A protein surface that mixes charged side chains with small nonpolar patches poses a double problem: a partner must cover the greasy parts while repaying the water it strips from the charges. The site considered here, on a bacterial DUF302 domain-containing protein, was of this kind, formed from helices and an adjoining loop. Its partner was a helical minibinder of 76 residues. Every structure and binding effect described below was predicted by computation, and none was measured.

Target sequence: MIQDESTLVHREYVSDRPFEAVVEDFEAVVGTLEDPSLQEALTASGDEAGFEARIRAAEGPSGFMKFFVADHGAWLARVGQKARARMYVIGNPLIARTMLRHDVAMGLHVPVRVLIHEHRDGKCHLGYDVPSSLMARLGNEELLVAARKLDDKLAMLAEQVTGDSARG

Starting binder: HLTPEERRRREYRRFFREFRRRARERRGPEGPSAAEQFRFLRAARDGDPEAREILREFFPDREDFYNEFFDFFFDD

Predicted complex (target, then binder):
């Protein structure tokens, strides 16, 4: 067993827009592989151009696609808790391969998780852990160069749907 | 000192923020939706003449720069 410790950078974007508006805009800009399933799309076609075309057809306007959503609010209501929270798993295999070719171990950290929720401060928050910070433990500078591109893509997506800005 | 790479990444973020501001100003108080803004940028990348003309109005003499932004943001 090997155990590492590292510093994680977490970002929270705070929106004056209601939860439903942020979710609607977020879901409108991320795509999905509706049919065939993501697994089938990743295994279909015999050439690289066909693979890229299928992925490009499935990605949303932002360049991301939604692989999974956990609507925590929906199931929490069944146990008497009022909450609005959705955890999204989003990414793009064409983005992921720019990092996987340097170290497949980074595959633990893509696709990325994004949480949109009503915070106790009364505002909608969009949060995620910064990909390059999660991957820094791998000690690969070429990987981190590619990961910082993903960091910026996520920041631009978050700013767009929340109306908030990353500092710096 | 910023590395050339760090400087370019900051310029892309600033461009994106400035694009959002100008798009809102052109459209009025509500501005365009997030999806409309991403679709506009894709259309400009793909050569749509109206989208490219609007970008030239927003950012005169910056065509090489926003073509680099398209590669950064939409390509891999």
């Amino acid at each position: 067993m090997i155990q590492d410790e590292s510093t994680l950078v977490h970002r929270e974007y705070v929106s004056d827009r209601p939860f439903e508006a942020v979710v609607e805009d977020f879901e409108a800009v991320v795509g999905t592989l509706e049919d065939p399933s993501l697994q089938e799309a990743l295994t279909a076609s015999g050439d690289e151009a066909g693979f890229e075309a299928r992925i490009r057809a499935a990605e949303g306007p932002s360049g991301f696609m939604k692989f999974f959503v956990a609507d925590h609010g929906a199931w929490l209501a069944r146990v008497g808790q009022k909450a609005r929270a959705r955890m999204y798993v989003i990414g793009n295999p064409l983005i992921a391969r720019t990092m996987l070719r340097h170290d497949v171990a980074m595959g633990l950290h893509v696709p990325v998780r994004v949480l949109i929720h009503e915070h106790r401060d009364g505002k909608c928050h969009l949060g995620y852990d910064v990909p390059s910070s999660l991957m820094a433990r791998l000690g690969n500078e070429e990987l981190l160069v590619a990961a910082r591109k993903l960091d910026d893509k996520l920041a631009m997506l978050a700013e767009q749907v929340t109306g908030d800005s990353a500092r710096g | 000192h910023l590395t050339p790479e760090e400087r370019r990444r900051r310029e892309y973020r600033r461009f994106f923020r400035e694009f959002r501001r100008r798009a809102r100003e052109r459209r009025g108080p509500e501005g365009p939706s997030a999806a409309e803004q991403f679709r506009f940028l894709r259309a400009a990348r793909d050569g749509d003449p109206e989208a490219r003309e609007i970008l030239r109005e927003f950012f005169p003499d910056r065509e090489d720069f926003y073509n680099e932004f398209f590669d950064f943001f939409f390509d891999d």

The starting binder presented its first, second and fourth helices and its acidic tail to the target. Each candidate was made from the incumbent, the best design up to that point, and compared with it.

The first candidate carried R10Q, in the binder's first helix, where Arg10 had no lasting contact with the target. In this binder, the edit did not alter predicted binding. Gln10 likewise stayed clear, so the lost charge probably had little role in recognition.

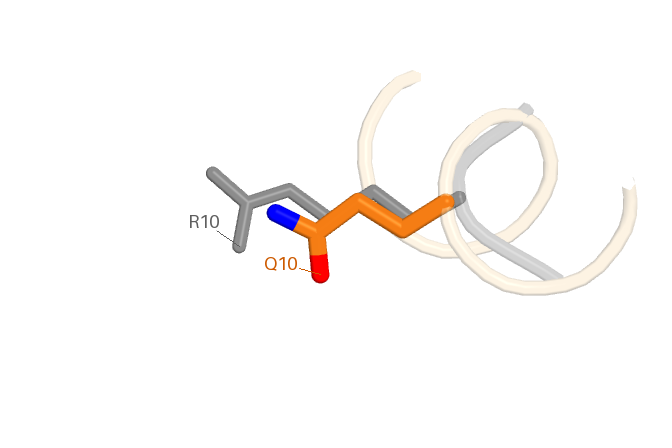
The R10Q site, with no target residue near enough to draw; close-ups show the old side chain in gray, the new in orange and target residues in blue. These views use one predicted model apiece and draw its polar contacts as dashes; the discussion ignores those that don't recur across predictions.

In the fourth helix, F73L replaced a ring lying against the target's Lys153 and Met156. This candidate matched the incumbent in predicted binding. Leu73 gave up the packing against Lys153 but kept the Met156 contact and a backbone hydrogen bond to Lys153, suggesting that an aliphatic side chain could suffice.

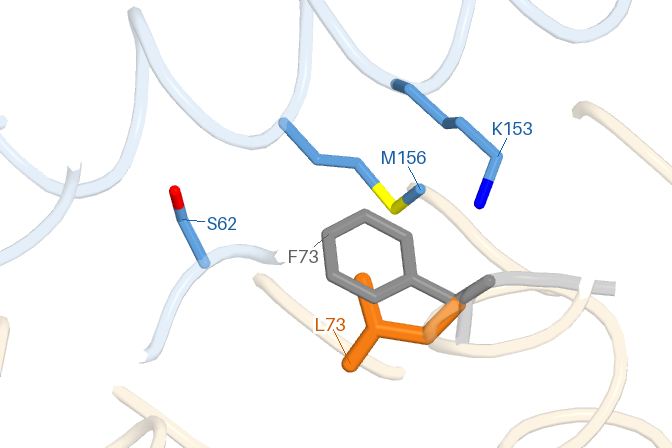
F73L beside target Ser62, Lys153 and Met156.

R9M changed a first-helix arginine that rested against the target's Arg148 and Asp152 and formed a salt bridge with the latter. The computed outcome was no change. Met9 touched only Asp152, but new contacts elsewhere, including those of binder Phe72 with target Lys153 and Met156, may have offset the lost ion pair.

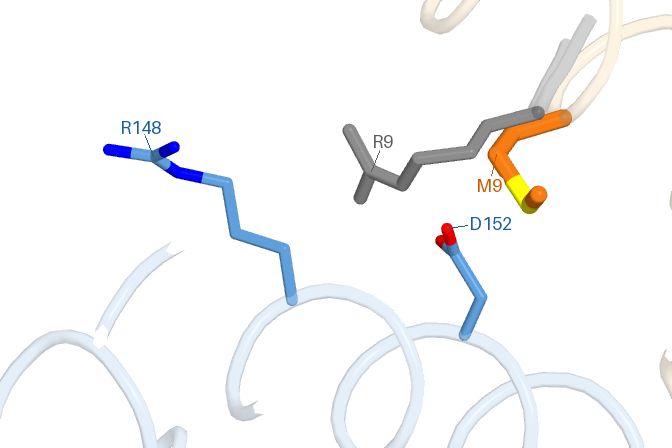
R9M beside target Arg148 and Asp152.

F72E put a carboxylate in place of a fourth-helix ring that lay against the target's Lys149 and Asp152, with a backbone hydrogen bond to Lys149. The variant was predicted to bind worse and was dropped. Glu72 merely grazed target Lys149 and Lys153. A short acid probably could not replace the ring's broad surface, and nearby Asp152 may have repelled it.

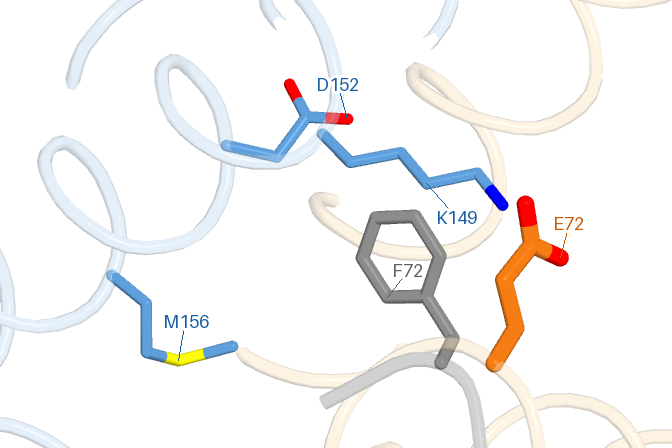
F72E beside target Lys149, Asp152 and Met156.

D76N neutralized the binder's last side chain, which formed salt bridges with target Arg56 and Lys153 and leaned on Leu94 and Ile95. The edit left predicted binding unaltered. Asn76 only brushed these residues, so the original pairings were probably worth little, as is common at a mobile chain end.

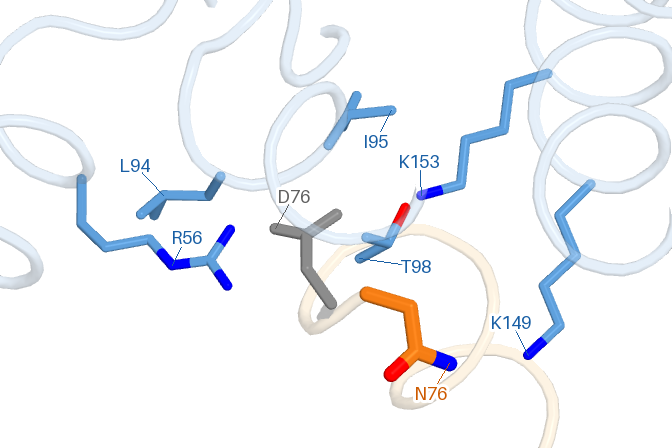
D76N among target Arg56, Leu94, Ile95, Thr98, Lys149 and Lys153.

With the starting design still the incumbent, F72W enlarged the ring that lay against target Lys149 and Asp152. This candidate outperformed the incumbent in predicted binding and took its place. Trp72 preserved the earlier contacts and also reached target Met156. The wider indole probably covered more nonpolar surface, a reading consistent with the decline seen for glutamate.

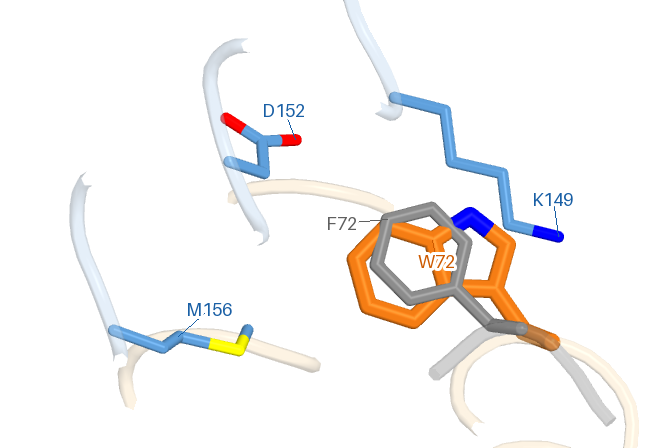
F72W beside target Lys149, Asp152 and Met156.

R9M was then made alongside Trp72. Here binder Arg9 again paired with target Asp152, while lying close to the like charge of Arg148. The computed outcome was a decline. Met9 scarcely reached Asp152, and no compensating contacts appeared, which may explain why an edit tolerated earlier now carried a cost.

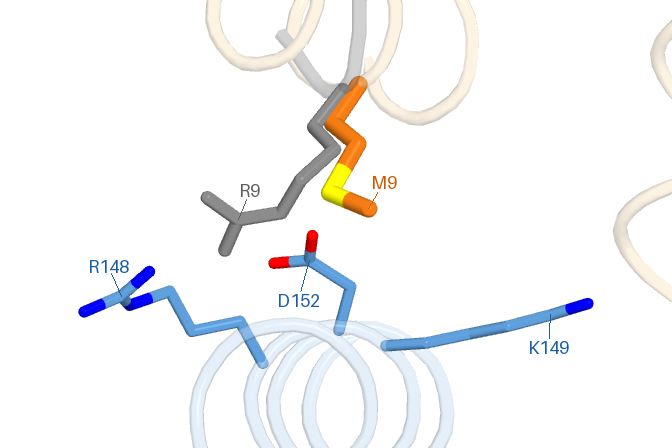
R9M beside target Arg148, Lys149 and Asp152.

D76N was also repeated with Trp72 present, where binder Asp76 paired with target Arg56 and Lys153 and touched Ile95. The variant brought neither predicted gain nor loss and was not retained. Asn76 hydrogen-bonded to Lys153, while the backbone of binder Phe74 and Asp75 engaged Arg56. The tail seemed able to trade one polar arrangement for another.

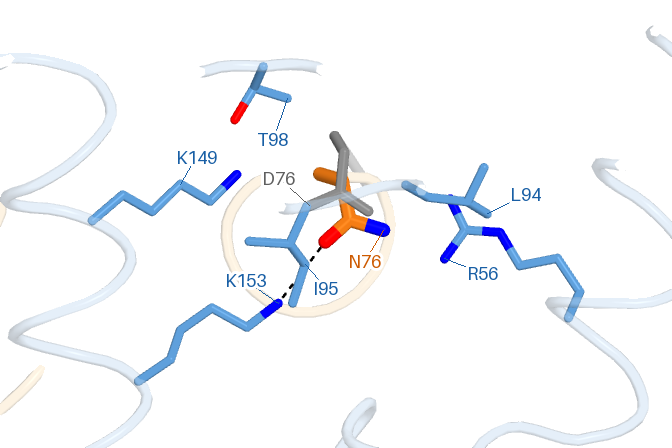
D76N among target Arg56, Leu94, Ile95, Thr98, Lys149 and Lys153.

R42E reversed a charge in the second helix. Binder Arg42 had formed a salt bridge with target Glu59, hydrogen-bonded to the backbone of Gly60 and Pro61, and rested on the proline. The edit reduced predicted binding. Glu42 held no persistent contact, presumably because a carboxylate would repel Glu59 and could donate nothing to the loop's carbonyls.

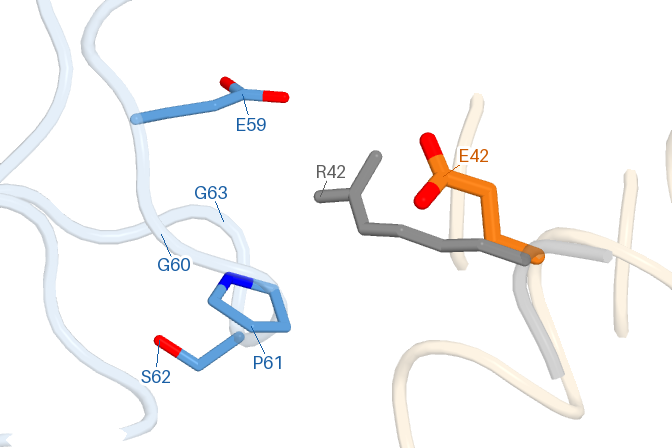
R42E beside the target loop from Glu59 to Gly63.

R39F exchanged another second-helix arginine, one lying against target Pro61, for an aromatic residue. This candidate fell far short of the incumbent in predicted binding. No reliable bound arrangement emerged, so contacts could not explain the result. Rings often stack well on proline, but that general tendency was a poor guide here.

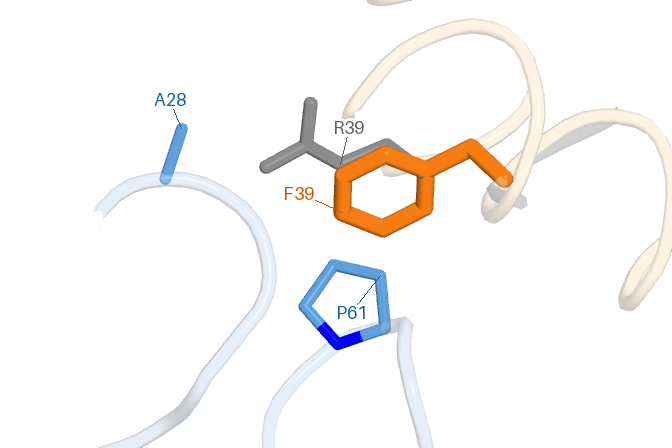
R39F beside target Ala28 and Pro61.

F70L altered a fourth-helix residue that had no sustained contact with the target. The computed outcome was an improvement, and Leu70 joined Trp72 in the incumbent. The leucine did not engage the target either. Elsewhere, binder Arg20 gained packing and a hydrogen bond with target Gln160, while binder Asp76 lost its salt bridge to target Lys153. A shift in the binder's own packing was a possible cause, though the contacts did not establish it.

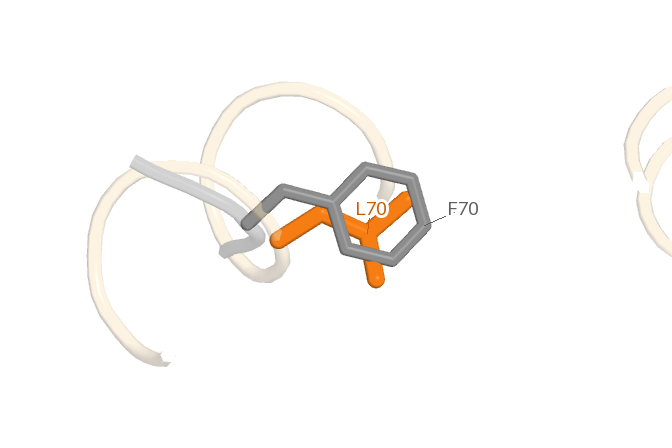
The F70L site, with no target residue near enough to draw.

Q37R lengthened a second-helix side chain that touched and hydrogen-bonded to target Gln160. The variant was predicted to bind better and became the incumbent. Arg37 bonded to both the side chain and the backbone of Gln160, and the backbone of binder Phe16 also engaged that glutamine, although binder Arg20 lost its hydrogen bonds to the region. Arginine's reach and multiple donors probably suited this end of the target helix.

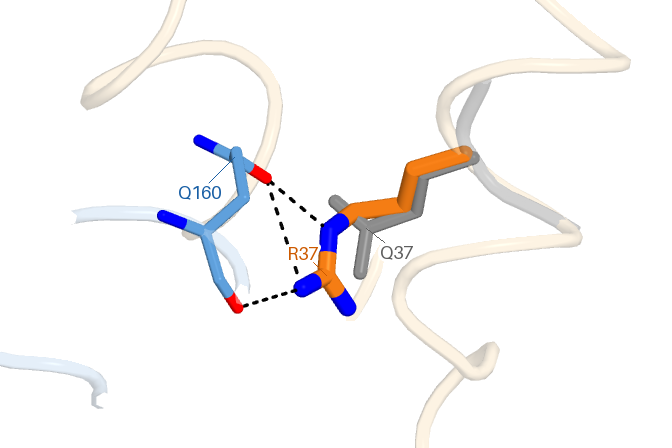
Q37R beside target Gln160.

R9Y placed a phenol where binder Arg9 had rested against target Arg148 and paired with Asp152. The edit reduced predicted binding. Tyr9 touched Asp152 but offered no salt bridge and lost the Arg148 contact. Together with the methionine candidates, this suggested that the ion pair was useful, if not indispensable in every background.

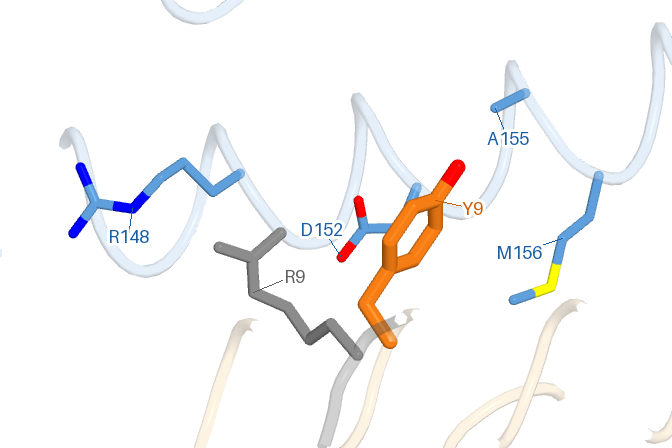
R9Y beside target Arg148, Asp152, Ala155 and Met156.

F38Q made a second-helix residue polar. Binder Phe38 had nestled among target Val29, Pro61, Ser62, Leu157 and Gln160. This candidate underperformed the incumbent by a wide margin in predicted binding. Gln38 retained only Pro61, and its amide was probably a poor substitute for a ring in this largely nonpolar hollow.

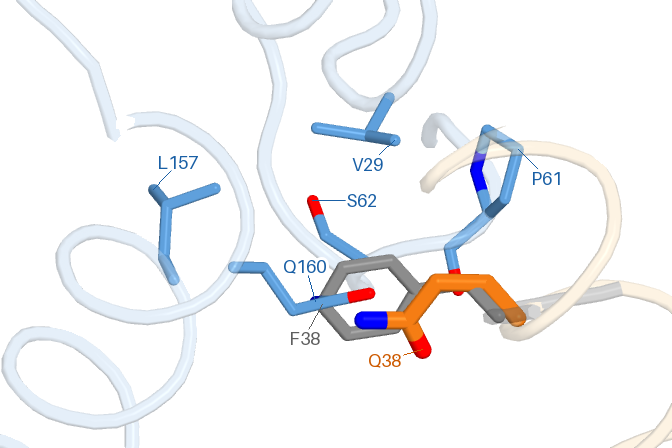
F38Q among target Val29, Pro61, Ser62, Leu157 and Gln160.

F38L put a smaller hydrocarbon into the same hollow, between the target's Pro61 loop and its helices. The computed outcome was a decline, though a milder one than with glutamine. Leu38 kept target Val29, Pro61 and Ser62 but fell short of Leu157 and Gln160. The pair of results implied that both nonpolar character and size mattered.

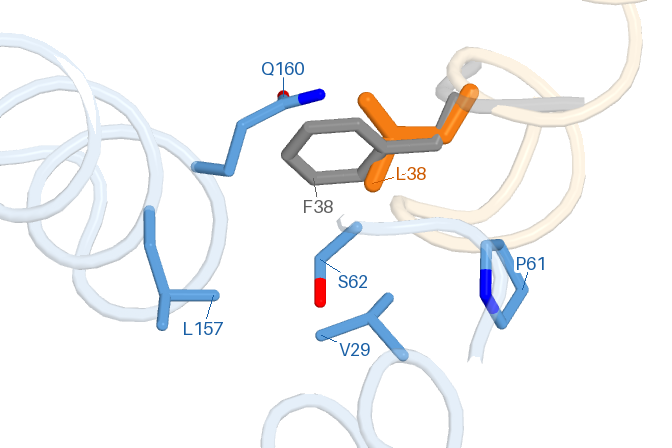
F38L among target Val29, Pro61, Ser62, Leu157 and Gln160.

Y12F removed the hydroxyl from a first-helix tyrosine that only skimmed target Met156. The variant showed no predicted gain or loss and was set aside. Phe12 remained equally peripheral, so the hydroxyl apparently contributed little.

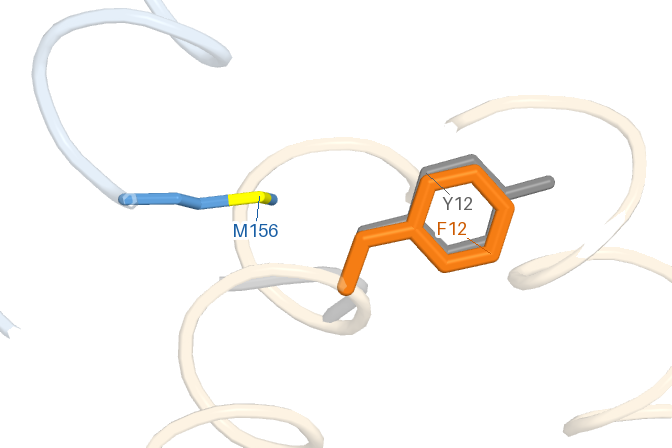
Y12F beside target Met156.

The best design overall carried Q37R/F70L/F72W. It was predicted to bind far better than the starting binder, and its interface was modelled with confidence.

Final binder: HLTPEERRRREYRRFFREFRRRARERRGPEGPSAAERFRFLRAARDGDPEAREILREFFPDREDFYNEFLDWFFDD

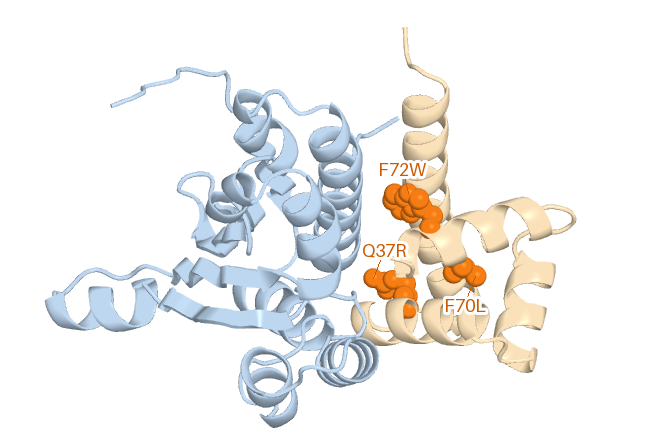
The final complex, with the target in pale blue, the binder in pale orange and the side chains that differ from the start as orange spheres.

The predictions favored large aromatic side chains at two binder positions: Phe38 in the hollow bounded by target Val29, Pro61 and Leu157, and Trp72 across target Lys149, Asp152 and Met156. Around these they favored arginines, with Arg9 facing target Asp152, Arg37 at Gln160, Arg42 at Glu59 and, on less clear grounds, Arg39 against Pro61. Binder Arg13, Phe16, Arg17 and Phe69 also lined the target helix running from Asp152 to Gln160, but were never varied. Away from the interface, leucine was preferred to phenylalanine at binder position 70, while positions 10, 12, 73 and 76 tolerated the substitutions tried.

The predictions argued against a smaller or polar residue at binder position 38, an acid at 42 or 72, phenylalanine at 39 and, once Trp72 was present, an uncharged residue at 9.